# Designing a minibinder against a RelE/ParE family toxin

Burying a nonpolar group releases ordered water, whereas burying a polar group costs hydrogen bonds that must be replaced. A binder faced both situations on this type II toxin-antitoxin system RelE/ParE family toxin from Dyadobacter, where aromatic and aliphatic side chains lay among amides, hydroxyls and exposed backbone.

Target sequence: MALYNILLLKTAEIELNESYEWYEKQKVGLGNNFIGAISSCLSSIAGNPYKYSKRYGYELRFAPVLVFPFIIAYRAIKDDRVIHIVSIFHTSRNPKKFFS

Starting binder, 72 residues: MSEREELLEELKELLKELKGMSRKELRKFFRKHAPLIRKAFEKGVTLDDLIDVLSAEEAMILNEVMEELENE

Backbone model:
Amino acid sequence: MALYNILLLKTAEIELNESYEWYEKQKVGLGNNFIGAISSCLSSIAGNPYKYSKRYGYELRFAPVLVFPFIIAYRAIKDDRVIHIVSIFHTSRNPKKFFS
Amino acid sequence: MSEREELLEELKELLKELKGMSRKELRKFFRKHAPLIRKAFEKGVTLDDLIDVLSAEEAMILNEVMEELENE
Repeated sequence: MALYNILLLKTAEIELNESYEWYEKQKVGLGNNFIGAISSCLSSIAGNPYKYSKRYGYELRFAPVLVFPFIIAYRAIKDDRVIHIVSIFHTSRNPKKFFS
Repeated sequence: MSEREELLEELKELLKELKGMSRKELRKFFRKHAPLIRKAFEKGVTLDDLIDVLSAEEAMILNEVMEELENE
């Protein structure tokens, strides 16, 4: 069983860093917990990239992050066995980022 | 009062019982109460709502337990 390689695109990387800093401001150590939750979700995506269906009108798939109110928007590139992480966004602040 | 708000209040009261629990006790506690926790999350409660009642270590253990249960 082949795992896909994860590539965080620029927007997702920025969003991840901003969210890490926000959680650390709330409580020291919480940002590390957030990163751990993101890492677990990314590992799940890499192991089963097609678990989440494409949304109507988009080529993106959306994986909810367990416990933290975030969604990972991604694309699976089958030929290269790579997954592009397009966005890691907060469901309350950007609930319709890709569904406007 | 909405179901979300009722579940959040119930969950916050439950989580005040964590004081003094070891890691093993916390895991058992979270697994025991997972139905309530999952229901609260399904109704829109998130970790952001619980920051004032969980230590970073407690939140880490909660996340670990919920992930384990998701994979069972």

All structures and changes in binding described here were computed, not measured. Each variant was made from the best design so far and compared with it. Mutations always refer to the binder.

## Met60Phe

Met60Phe was predicted to disfavor binding strongly. Met60, in the binder's fourth helix, had rested against target Asn33, and with phenylalanine no reliable complex emerged. A rigid, wholly nonpolar ring may have been a poor neighbor for that amide.

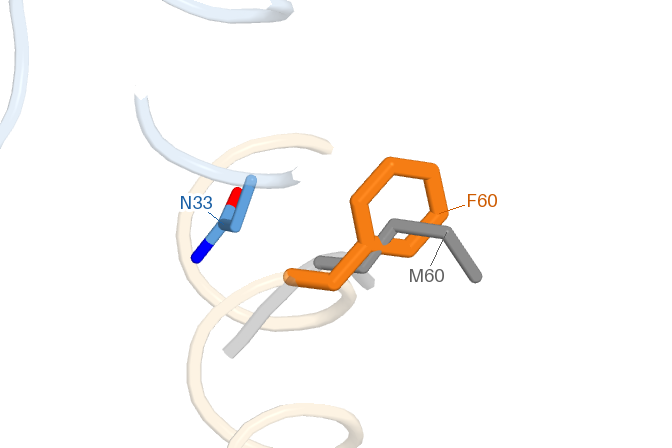
Met60Phe beside target Asn33, with the old side chain gray, the new one orange and the target blue. The close-ups each come from a single predicted structure, whose polar contacts are dashed; the text goes by what most predictions agree on, which may be fewer bonds.

## Leu47Glu

Bearing Leu47Glu, the binder was expected to bind far less strongly. Leu47, in the third helix, had touched target Val67 and Phe68 and shared a backbone-to-backbone hydrogen bond with Val67. The variant could not be placed with confidence, plausibly because a carboxylate is costly to bury among nonpolar groups.

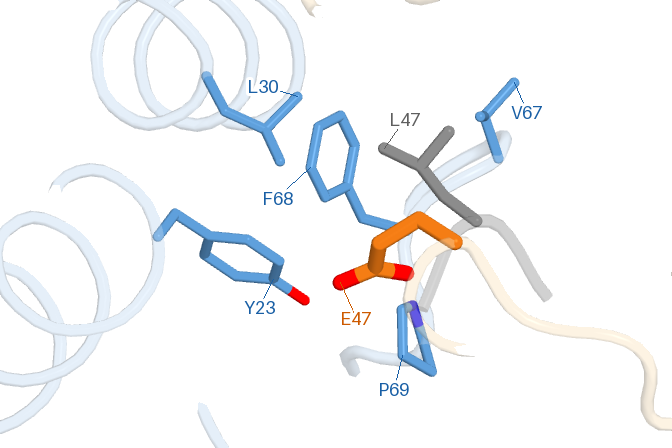
Leu47Glu laid onto the earlier pose, with target Tyr23, Leu30, Val67, Phe68 and Pro69.

## Thr46Glu

With Thr46Glu, the binder was modelled to bind worse. Thr46, in the loop before the third helix, had leaned on target Pro69, and the variant's position was uncertain. A charge may have suited the proline ring poorly.

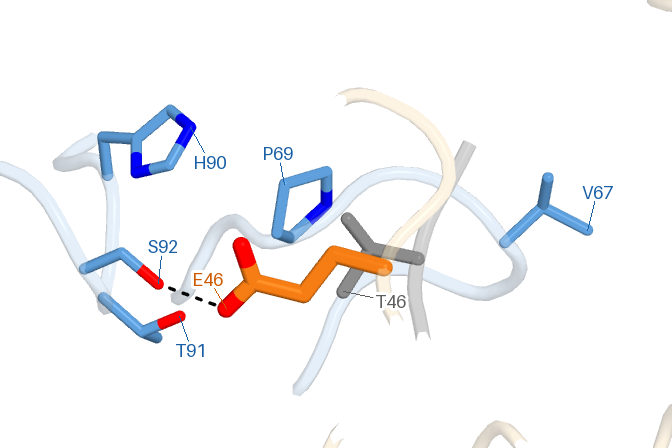
Thr46Glu near target Val67, Pro69 and His90.

## Asp48Thr

Much weaker binding was computed for Asp48Thr. Asp48, in the third helix, had hydrogen-bonded to target Tyr23 and His90 while touching Tyr23 and Pro69. No dependable arrangement remained, suggesting that a single hydroxyl could not replace a carboxylate serving two partners.

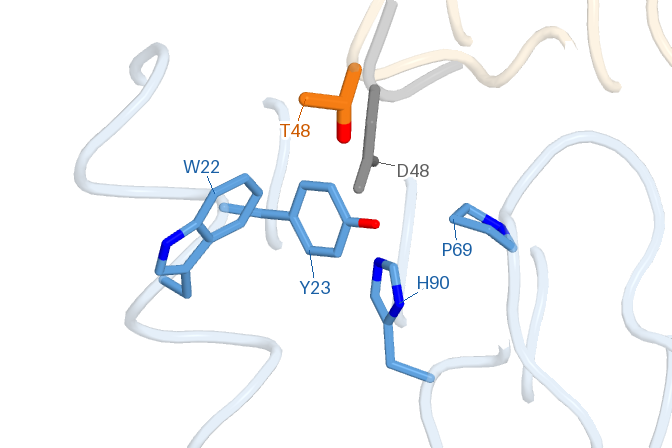
Asp48Thr laid onto the earlier pose, with target Trp22, Tyr23, Pro69 and His90.

## Ile51Thr

The predicted effect of Ile51Thr was very unfavorable. One helical turn beyond Asp48, Ile51 had nestled against target Trp22, Gln26 and Leu30 and made a backbone hydrogen bond with Lys27. Threonine gave no trustworthy complex. It is branched like isoleucine but smaller and more polar, so it probably covered this patch poorly.

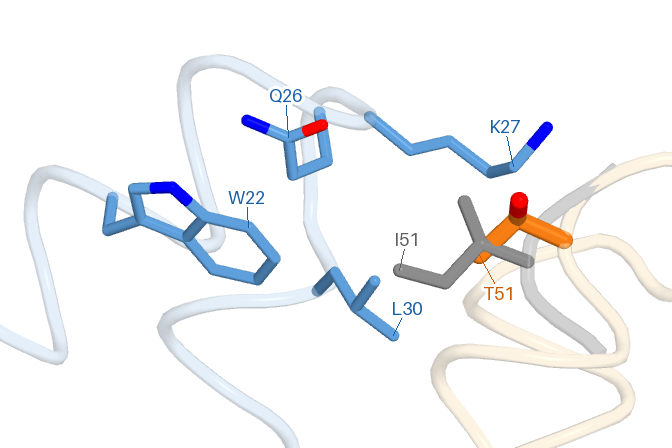
Ile51Thr laid onto the earlier pose, with target Trp22, Gln26, Lys27 and Leu30.

## Asn63Leu

Asn63Leu was predicted to favor binding strongly. Asn63, in the fourth helix, had touched only target Val67, whereas leucine also reached Ala37 and Leu66. Exchanging an amide for a hydrocarbon of similar size likely suited these nonpolar neighbors. This variant became the best design so far.

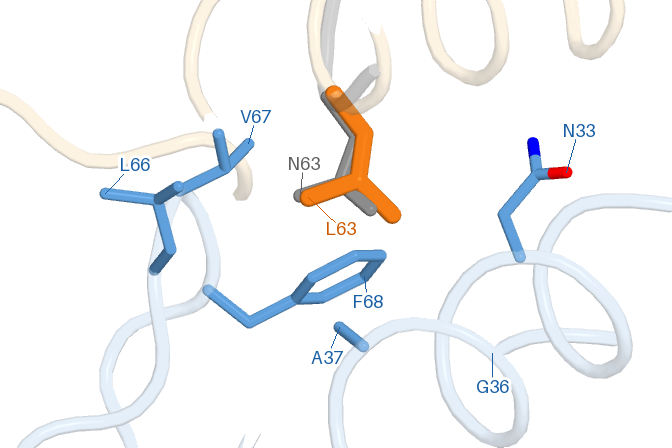
Asn63Leu among target Ala37, Leu66 and Val67.

## Thr46Gly/Met60Leu/Glu67Asp

Bearing Thr46Gly/Met60Leu/Glu67Asp, the binder was expected to bind much less strongly. Thr46 had met target Pro69, Met60 had grazed Asn33, and Glu67, in the fourth helix, had hydrogen-bonded to target Ser40 and touched Leu66. The complex became uncertain. Glycine loosens a loop and aspartate shortens an acid's reach, but no single mutation could be blamed.

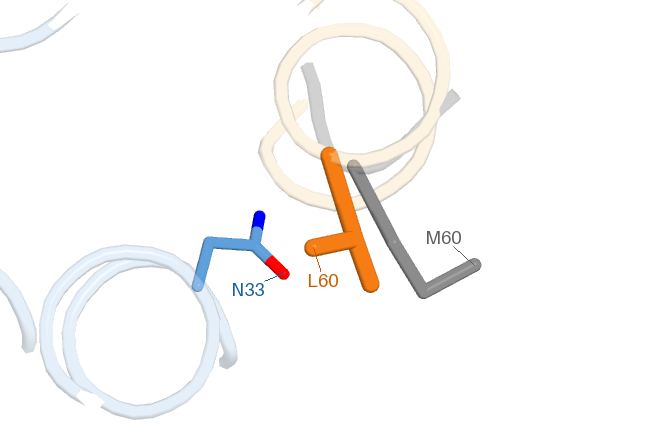
Met60Leu laid onto the earlier pose, beside target Asn33.

## Phe41Leu/Ala56Val/Glu67Gln

With Phe41Leu/Ala56Val/Glu67Gln, the binder was modelled to bind better. Leu41, in the second helix, kept phenylalanine's contact with target Val67. Val56, in the fourth helix, retained alanine's contact with target Gly29 and backbone hydrogen bond with Asn33, and also reached Lys27. Gln67 stayed against target Leu66 but lost the hydrogen bond to Ser40.

Valine's extra surface may have helped, although the contributions could not be separated. All three mutations were carried forward.

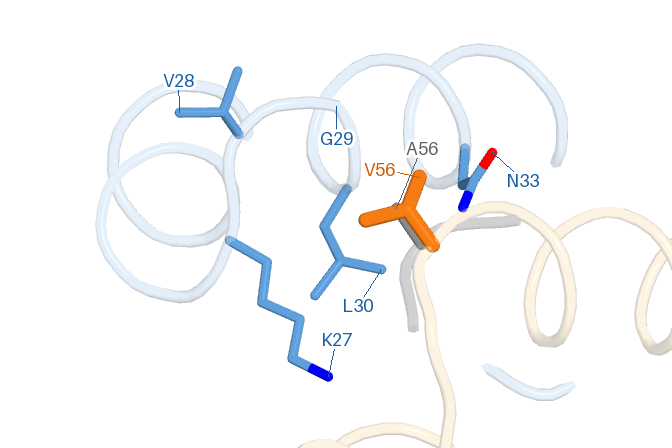
Ala56Val near target Lys27, Gly29 and Asn33.

## Gln67Tyr

Far weaker binding was computed for Gln67Tyr. Glutamine had lain against target Leu66, whereas tyrosine met target Leu60 and Val86 in a shifted complex, and binder Leu63 lost target Ala37. The bulky ring may have been incompatible with the earlier arrangement.

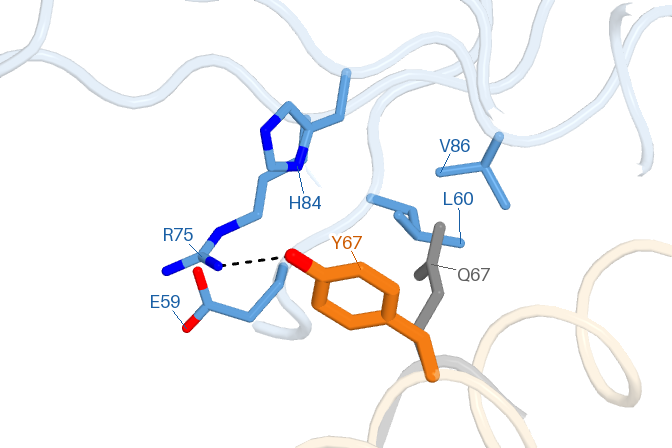
Gln67Tyr near target Leu60 and Val86, with the old binder laid onto the new pose.

## Thr46Trp

The predicted effect of Thr46Trp was unfavorable. Tryptophan extended the contact with target Pro69 to Val67 and Phe68, but binder Leu47 lost target Leu30. The very large indole may have gained surface at its neighbor's expense.

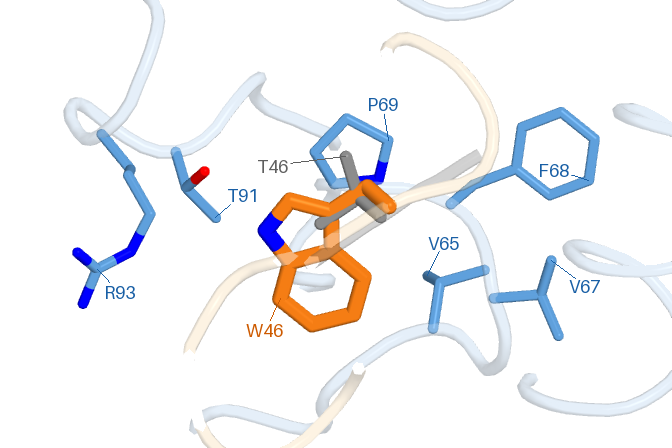
Thr46Trp against target Val67, Phe68 and Pro69.

## Met60His

Met60His was predicted to favor binding. Methionine had only brushed target Asn33, while histidine hydrogen-bonded to it. Given the phenylalanine result, the imidazole's polar nitrogens probably mattered more than simply having a ring. This variant became the best design so far.

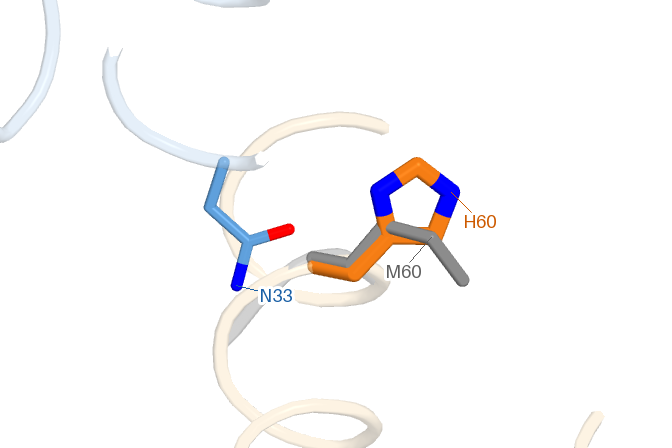
Met60His beside target Asn33.

## Asn71Glu

Bearing Asn71Glu, the binder was expected to bind with about the same strength. Neither residue, at the end of the fourth helix, made lasting contact with the target, so the added charge presumably remained in water. Asn71 was retained.

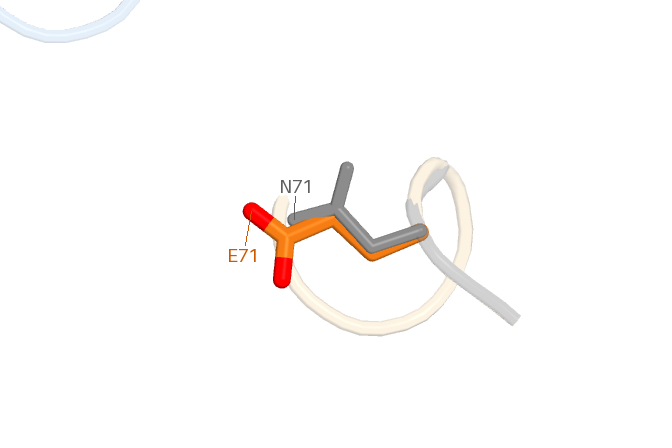
Asn71Glu, with no target residue close enough to be drawn.

## Thr46Tyr/Leu63Gln/Gln67Glu

With Thr46Tyr/Leu63Gln/Gln67Glu, the binder was modelled to bind worse. Tyr46 added target Val67 and Phe68 to the Pro69 contact. Gln63 kept target Val67 but traded Ala37 for Asn33, hydrogen-bonding to its backbone. Glu67 stayed on target Leu66 and turned a simple contact with Ser40 into a hydrogen bond.

Elsewhere, binder Asp49 formed a salt bridge with target Arg93, but binder Arg4 also approached that positive charge. Binder Leu47 lost target Leu30, Ile51 lost target Trp22, and Asp48 lost its hydrogen bond to target His90. The new polar interactions apparently did not repay these losses along the third helix.

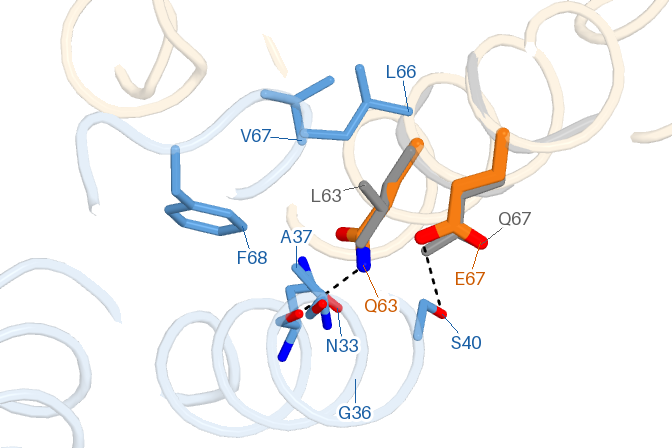
Leu63Gln and Gln67Glu near target Asn33, Ala37, Ser40, Leu66 and Val67.

## Pro35Ala/Thr46Tyr/Gln67Glu

Essentially unaltered binding was computed for Pro35Ala/Thr46Tyr/Gln67Glu. Position 35, in the second helix, had no persistent target contact before or after. Tyr46 again spread from target Pro69 to Val67 and Phe68, and Glu67 again hydrogen-bonded to Ser40. These shared mutations pointed to Leu63Gln as the likely liability in the previous variant, assuming Pro35Ala was inert. None was kept.

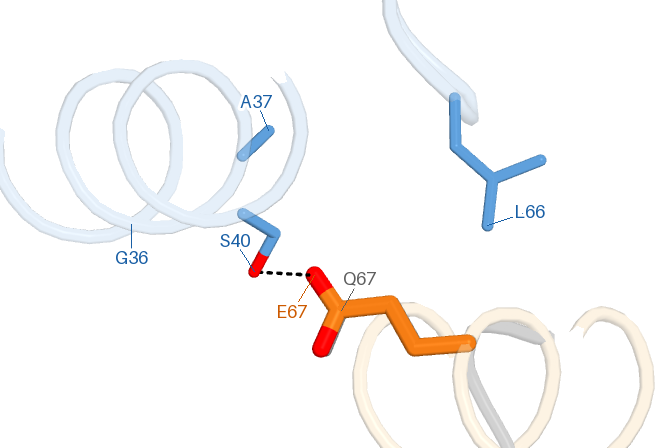
Gln67Glu near target Ser40 and Leu66.

## Asp48Val/Leu62Val/Glu70Met

The predicted effect of Asp48Val/Leu62Val/Glu70Met was very unfavorable. Asp48 had bridged target Tyr23 and His90, while in the fourth helix Leu62 had skimmed target Val67 and Glu70 had touched Leu66. No credible complex resulted. Valine's side chain cannot hydrogen-bond, and the Asp48Thr result made position 48 the main suspect, though the other mutations may have contributed.

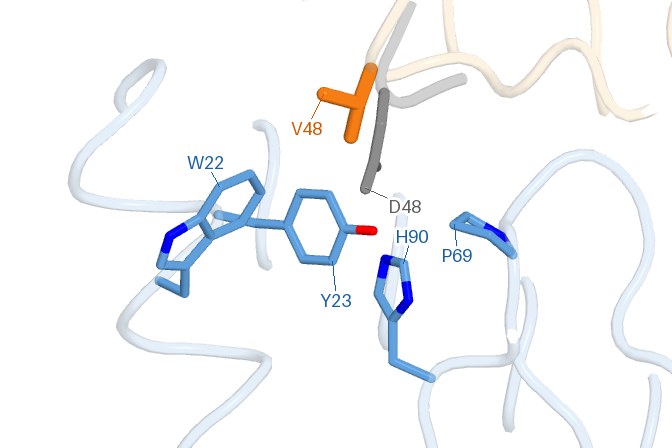
Asp48Val laid onto the earlier pose, with target Trp22, Tyr23, Pro69 and His90.

## Thr46Tyr

Thr46Tyr alone was predicted to have a roughly neutral influence on binding. Like tryptophan, tyrosine covered target Val67 and Phe68 as well as Pro69, but without costing binder Leu47 its contact with target Leu30. The contacts did not explain why the extra surface brought no gain. Thr46 stayed.

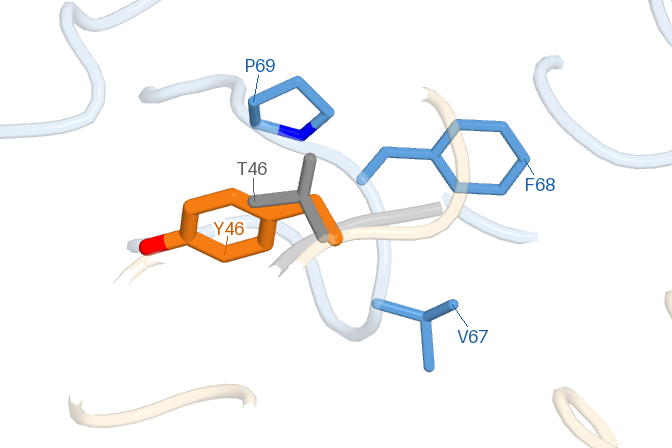
Thr46Tyr against target Val67, Phe68 and Pro69.

## Glu70Lys

Bearing Glu70Lys, the binder was expected to bind about as strongly as before. Glutamate had touched target Leu66, whereas lysine lay near the like charge of target Lys51. Water may have screened the repulsion at this edge of the interface. Glu70 was retained.

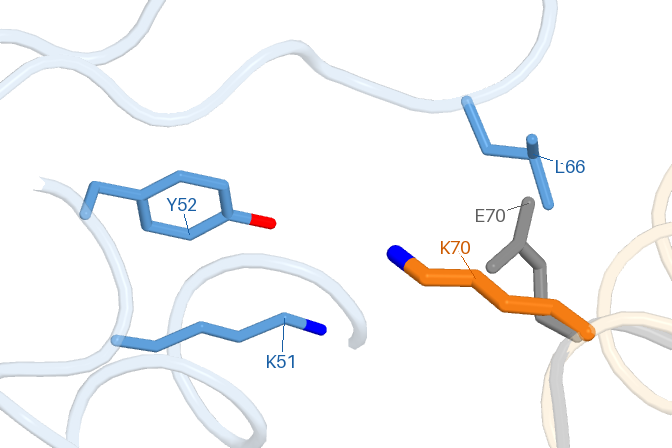
Glu70Lys near target Lys51, Tyr52 and Leu66.

## The final design and what the target favors

The best design overall carried Phe41Leu/Ala56Val/Met60His/Asn63Leu/Glu67Gln. It had a confidently modelled interface and was predicted to bind far better than the starting binder.

Final sequence: MSEREELLEELKELLKELKGMSRKELRKFFRKHAPLIRKALEKGVTLDDLIDVLSVEEAHILLEVMQELENE

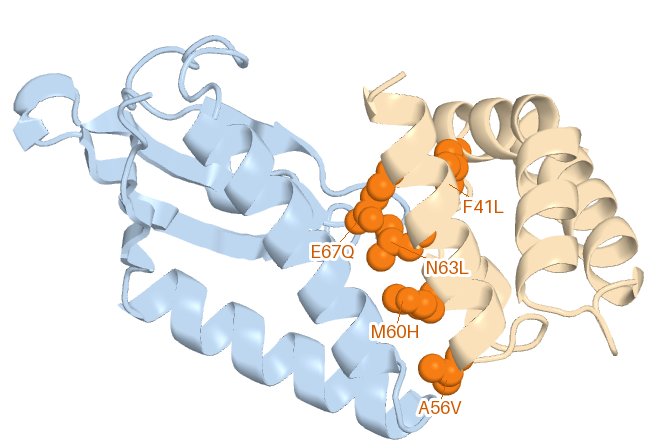
The final complex, with the target pale blue, the binder pale orange and the side chains that differ from the start as orange spheres.

The predictions favored substantial aliphatic side chains at three binder positions: Leu47 against target Leu30, Val67 and Phe68; Ile51 against target Trp22 and Leu30; and Leu63 against target Ala37 and Val67. Binder Leu41, Val56 and Met66 added nonpolar contact, though their separate value was untested, and backbone hydrogen bonds engaged target Lys27, Asn33 and Val67.

Polar side chains were favored at two binder positions with matching partners: the Asp48 carboxylate for target Tyr23 and His90, and His60 for target Asn33. Threonine or tyrosine served at binder position 46, and glutamine or glutamate at 67, while 70 and 71 tolerated the charge changes tried.

The predictions argued against polar replacements at binder positions 47, 51 and 63, removing the acid at 48, phenylalanine at 60, tyrosine at 67, and glutamate or tryptophan at 46. They gave no reason to add contacts at the expense of those made by the third helix.